# Editing a nanobody against a SocA-like Panacea domain

The target is an antitoxin SocA-like Panacea domain-containing protein from unclassified Thermoproteota.

Target sequence: MARDADLSLLISTIYFSKGEIKGRKRLQKTVCILKYAHNIPFDFNFRPYFYGPYSEQLADAMNVLEAVGLVVEVEDPLPSGIIQYDYFLTKKGDKVAEDIVSKRVHDKNLLSTLKTAVAKISSLETSDLVVMAKSVIQ

Starting nanobody, numbered sequentially: QVQLVESGGGLVQAEGSLRLSCLVSGDISNVIFIGWYRQAPGKQREFVARITHIGNIKYADSVRGRFTISKDNSKKTLYLQMGSLQPEDTAVYYCRLQLYRYYWGQGTQVTVSS

The predicted pose of the binder on its target:
């Protein structure tokens, strides 16, 4: 069951990713790394999995964000023939994220940590994130 | 109803420039992104450039530095300024608009002669 704090952090994560995250796999590994390597207080449990750590609670939280119109999942057919599913903040989602970030002024260290961590993660390939996520959930 | 009408295609010499336009009509209040794709004969449609509702721009590697995407909200028009054109840029160029579903324009032919 996703908590309001988890949803707020999740929206903020996408917001600091310039409003998009390309791929369900990338989303899972990003949040895993944020939780365990950067101490972002997500209450999602990640289980070891053959293709890297995975959280069903995170997937459920993303379904909630889509249901309330804050996020949309967009089909992205890759050259390989695989359909990747990319996440974008909707216009409503972007406005909600701005309000969350502005209202957490007193939580400035957390927001700064999150913003910096997301920027660093965003510069890495998804394959690198899988390796990192596996190493941090020990 | 959303409609997309591309224009500005034509025949241009190699190293030349061309500016494509995409006129957008209909209710686009919930747009996610708008962009350009292209399809050469016998090839799959490929991404060229897009701009999200918050202004985040992405280019395909093959056009980065040569093409510029922009929009004029008052005219409801998306542009693609294409410079340093090469024969490999020859294709039908399509405007794409993403909402909860996506829409394509009819396309405009760009032909670059050597």

All structures and outcomes here come from computer predictions, not from measurements.

## Around the target's K18, F88 and K91

Problem: What do I54->R and Q98->S do? The nanobody's I54, in CDR2, rests against target K18 and D94, while Q98, in CDR3, touches target V74.

Solution: The mutant ranks far lower, and the model cannot place it reliably. Arginine may be repelled by K18, or serine may be too short to reach V74. The starting design remains the current lead.

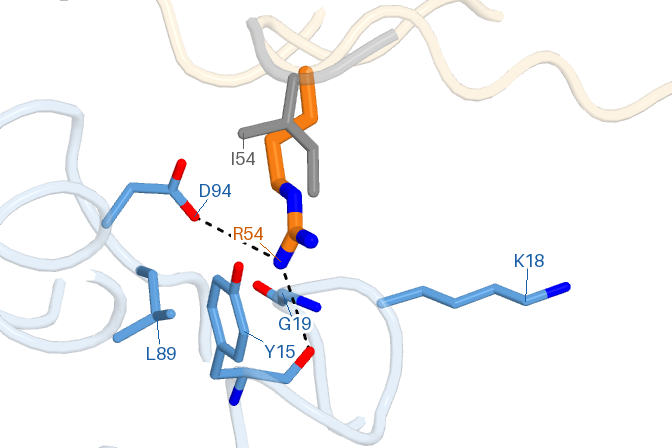
I54->R near target K18 and D94, with the old side chain gray, the new one orange and target residues blue. In every panel, a dashed line is a polar contact in that particular model; some don't hold up in repeat predictions, and the text doesn't count them.

Problem: How do F33->I and I54->Y fare? F33, in CDR1, lies against target F88, and I54 meets target K18 and D94.

Solution: They come out far behind in the prediction, with no dependable binding mode. Either losing the ring at 33 or adding bulk at 54 could be responsible.

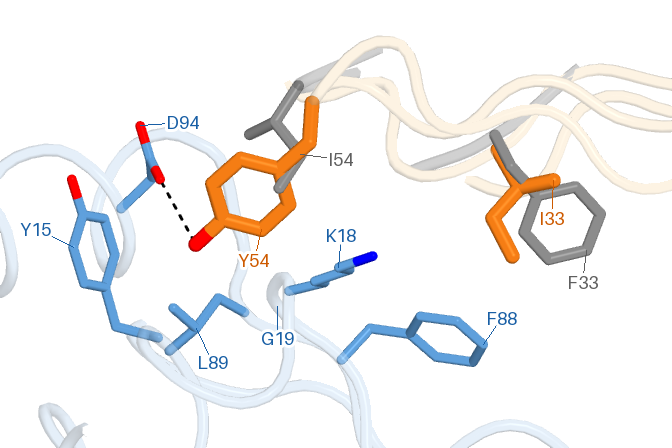
F33->I and I54->Y near target K18, F88 and D94.

Problem: Does S29->Q matter? This CDR1 serine makes a backbone hydrogen bond with target K91.

Solution: Predicted affinity is essentially unchanged, so the current lead stays. Glutamine keeps the bond, as expected if it depends little on the side chain at 29.

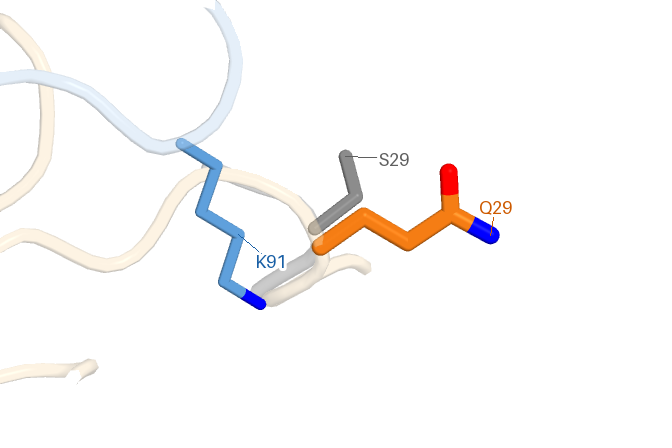
S29->Q beside target K91.

Problem: What about F33->L alone, replacing the ring that meets target F88?

Solution: This edit is strongly disfavored by the calculation, and the complex becomes uncertain. Leucine is still hydrophobic, so the site probably needs phenylalanine's size and flat face.

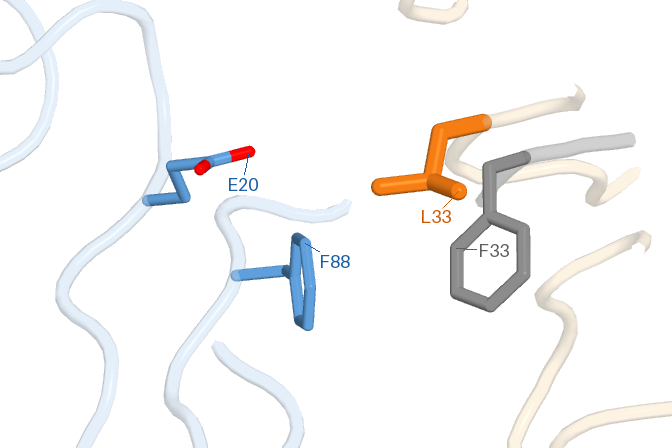
F33->L near target E20 and F88.

Problem: What follows from I54->L with R101->D? I54 touches target K18 and D94, while R101, in CDR3, has no lasting target contact.

Solution: The mutant ranks higher and becomes the current lead. L54 keeps the D94 contact, and nanobody N56 gains a hydrogen bond to the K18 backbone, though H53 loses touch with D94. D101 makes no stable contact. Leucine may let CDR2 settle better, but the charge reversal could also contribute.

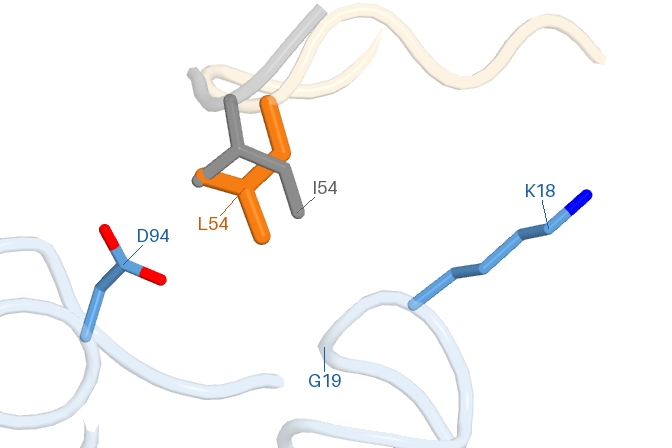
I54->L near target K18 and D94.

Problem: How does the current lead take I32->T and F33->Y? In CDR1, I32 nestles against target V72, F88 and T90, and F33 now touches both V74 and F88.

Solution: Predicted affinity decreases sharply, leaving no trustworthy arrangement. Each edit brings a hydroxyl to a largely hydrophobic patch, where burying it is probably costly.

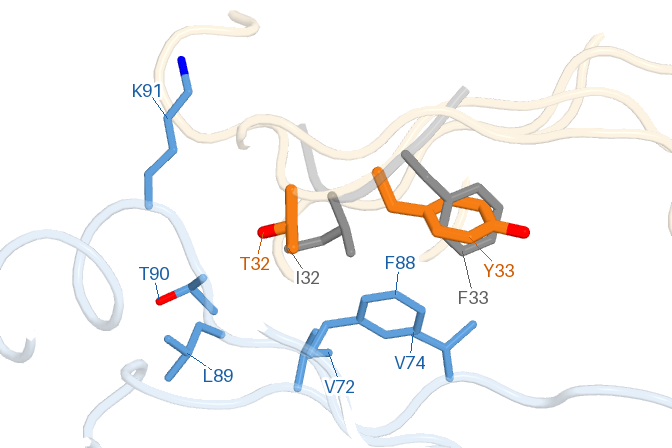
I32->T and F33->Y near target V72, V74, F88 and T90.

## The L89 to D94 stretch and the neighboring strands

Problem: What does H53->F do? This CDR2 histidine hydrogen-bonds to the backbone of target L89 and leans on K91.

Solution: Phenylalanine comes out ahead in the prediction and joins the current lead. Its ring lies along target L89, T90, K91 and D94, where a strand gives way to a helix. The hydrogen bond goes, as does L54's contact with D94, but broader nonpolar packing seems to outweigh both. Even charged residues offer carbon atoms for a ring to rest on.

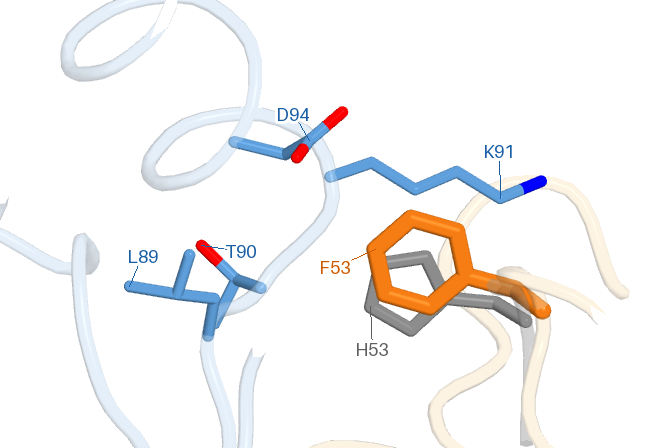
H53->F beside target L89, T90, K91 and D94.

Problem: What happens with S29->Q and Q98->W? S29 has its backbone hydrogen bond with target K91, and Q98 touches target V74.

Solution: The pair is computed to be highly unfavorable, and no clear docking emerges. Since S29->Q was neutral in the starting design, suspicion falls on tryptophan, which may not fit beside V74.

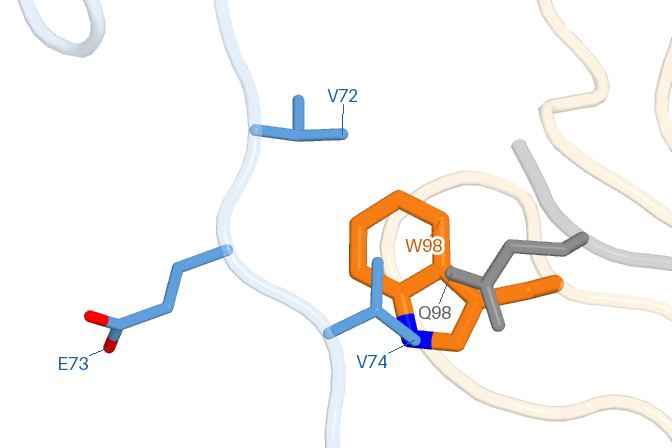
Q98->W near target V72, E73 and V74.

Problem: How do T52->S and F53->N compare? In CDR2, T52 contacts target F88, and F53 covers target L89, T90, K91 and D94.

Solution: The mutant falls far behind in the prediction, its placement unresolved. Both edits remove nonpolar surface, a methyl at 52 and a ring at 53, which plausibly undoes the packing.

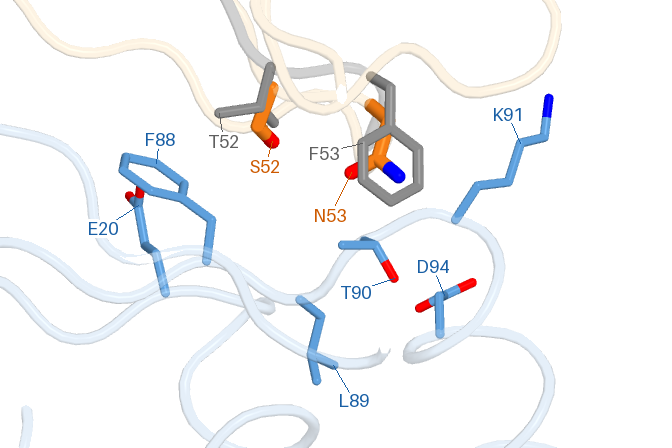
T52->S and F53->N near target F88, L89, K91 and D94.

Problem: What is the effect of I28->L with F53->L? I28, in CDR1, only grazes target K91, while F53 spans the stretch from L89 to D94.

Solution: The calculation heavily disfavors this mutant and finds no convincing complex. Leucine may cover that stretch less well than a ring, although the edit at 28 could also disturb CDR1.

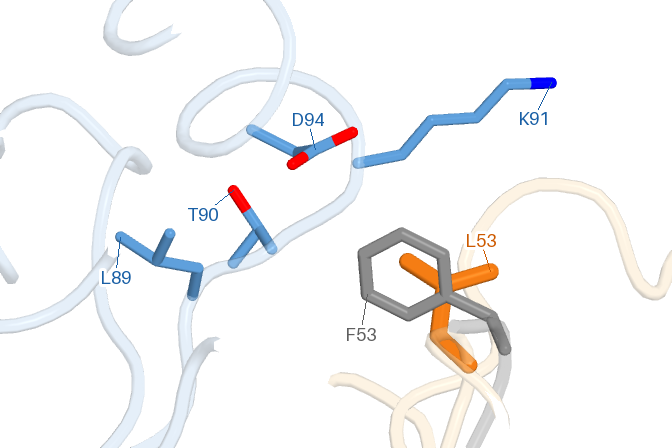
F53->L beside target L89, T90, K91 and D94.

Problem: Where do V31->H and I32->L land? V31, in CDR1, brushes target K91, and I32 sits against target V72, F88 and T90.

Solution: They rank much lower, without a reliable structure to inspect. Leucine branches differently from isoleucine and may fit this patch poorly, but histidine cannot be cleared of blame.

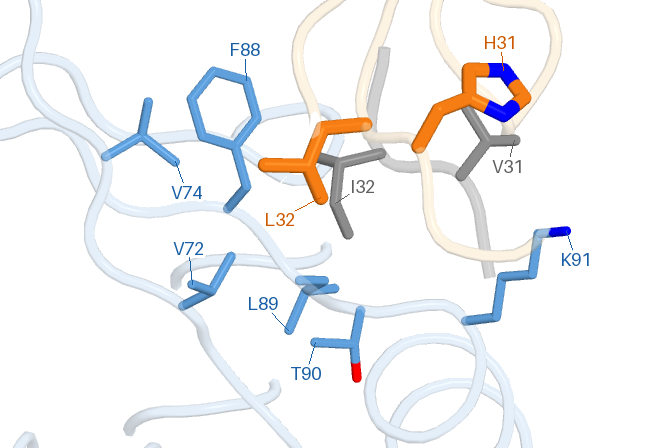
V31->H and I32->L near target V72, F88, T90 and K91.

## The charged rim

Problem: What comes of V31->E with Y102->P? V31 makes only glancing contact with target K91, and Y102, in CDR3, makes no consistent contact.

Solution: Predicted affinity increases, and both edits enter the current lead. E31 still only skims K91, and P102 has no persistent partner. Elsewhere, the nanobody's framework Y37 gains a hydrogen bond to target D76, and its R96 gains one to the E75 backbone. Glutamate may suit the nearby lysine, or proline may reshape CDR3, but the edited residues' own contacts do not explain the gain.

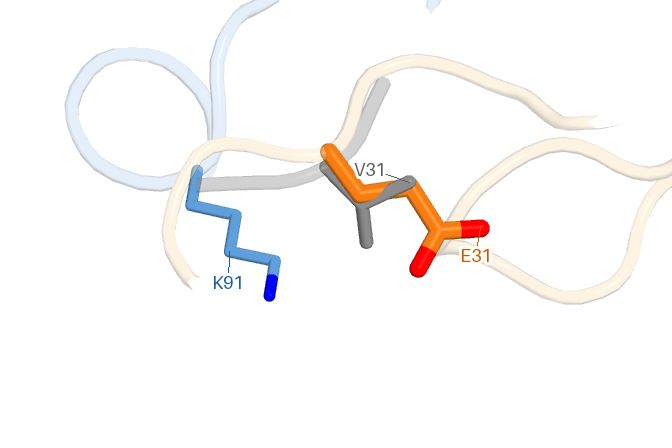
V31->E near target K91.

Problem: What do K58->E and Y100->A do? K58, in CDR2, sits near another positive charge, target K22, while Y100, in CDR3, rests on target V72.

Solution: The pair is computed to be favorable and is carried forward. E58 forms a salt bridge with K22, though it also lies near the negative target E20. A100 hardly reaches V72, and nanobody R50 gains contact with target F88. Turning repulsion into attraction is the likeliest explanation, but neither edit is tested alone.

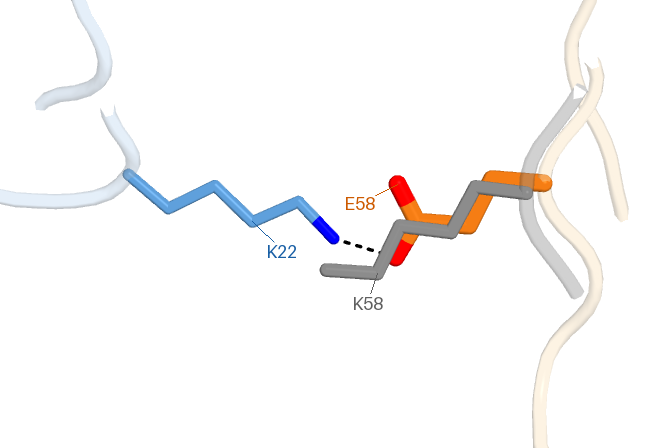
K58->E beside target K22.

## The surface around F88

Problem: How do T52->Y and F53->Y fare? T52 now has only faint contact with target F88, and F53 lies along target L89, T90, K91 and D94.

Solution: The mutant ranks far below the current lead. Y52 reaches F88 and hydrogen-bonds to target E20, but Y53 keeps only K91 and D94. The nanobody also loses R50's salt bridge to E20 and N56's bond to the K18 backbone. The added bulk probably shifts CDR2, costing more than the new contacts repay.

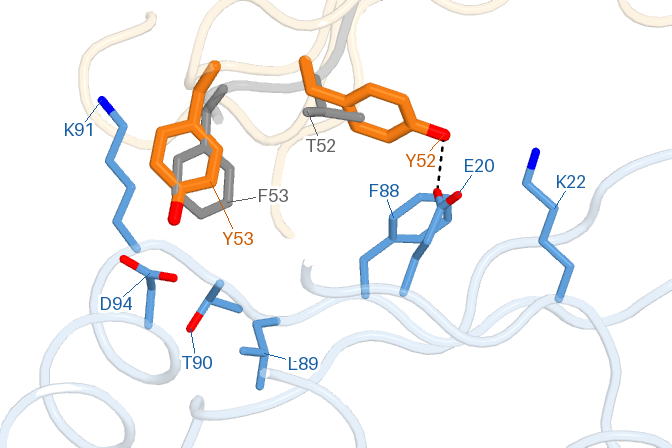
T52->Y and F53->Y near target E20, F88, K91 and D94.

Problem: What about F33->I with F53->W? F33 touches target V74 and F88, and F53 covers the L89 to D94 stretch.

Solution: Predicted affinity decreases steeply. I33 keeps both partners, and W53 hydrogen-bonds to the L89 backbone while touching T90, K91 and D94. Nanobody N56 gains a hydrogen bond to target E20, but I32 loses F88, and R50 trades its E20 salt bridge for one with target D86. A smaller residue at 33 and a larger one at 53 may together unsettle the fit around F88.

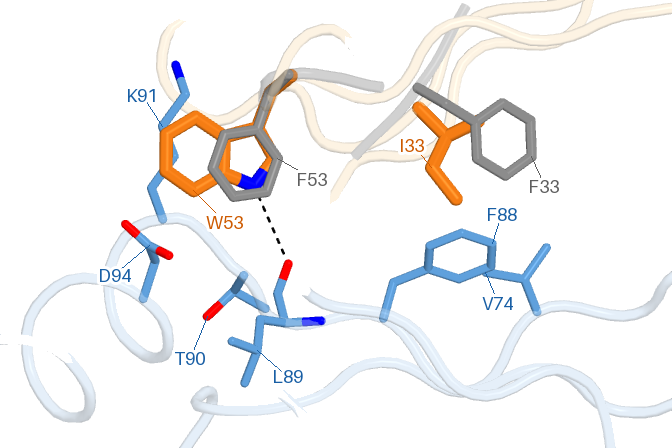
F33->I and F53->W near target V74, F88, L89 and K91.

## What this target wants

The best design is the mutant that added K58->E and Y100->A, and it also carries V31->E, H53->F, I54->L, R101->D and Y102->P. It ranks far above the start, with a confidently predicted interface.

Final nanobody: QVQLVESGGGLVQAEGSLRLSCLVSGDISNEIFIGWYRQAPGKQREFVARITFLGNIEYADSVRGRFTISKDNSKKTLYLQMGSLQPEDTAVYYCRLQLADPYWGQGTQVTVSS

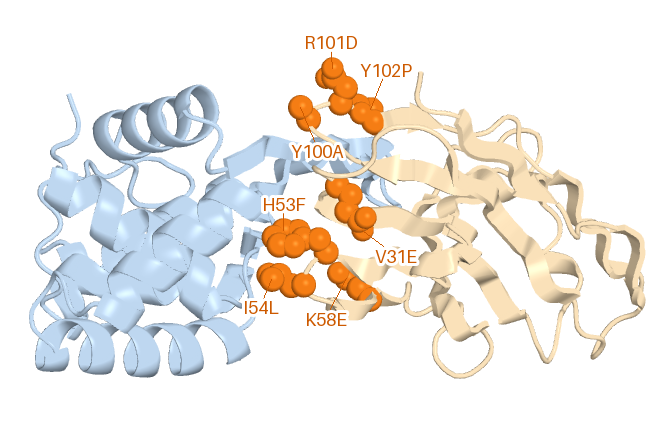
The final complex, with the target pale blue, the nanobody pale orange and side chains that differ from the start as orange spheres.

The predictions favor a closely fitted hydrophobic center: nanobody I32 and F33 against target V72, V74, F88 and T90, and F53 along L89, T90, K91 and D94. Single edits support phenylalanine at both 33 and 53. The case for isoleucine at 32, threonine at 52, leucine at 54 and glutamine at 98 rests on paired edits and is less certain.

Around that center, they favor complementary charges and hydrogen bonds. Nanobody E58 pairs with target K22, and R50 with E20 and D76. Y37 also bonds to D76, while N56 and R96 reach the backbones of K18 and E75. Position 29 accepts serine or glutamine beside K91.

The calculations argue against replacing either phenylalanine, making the center more polar, putting large side chains at 52, 54 or 98, and leaving a positive charge facing target K22.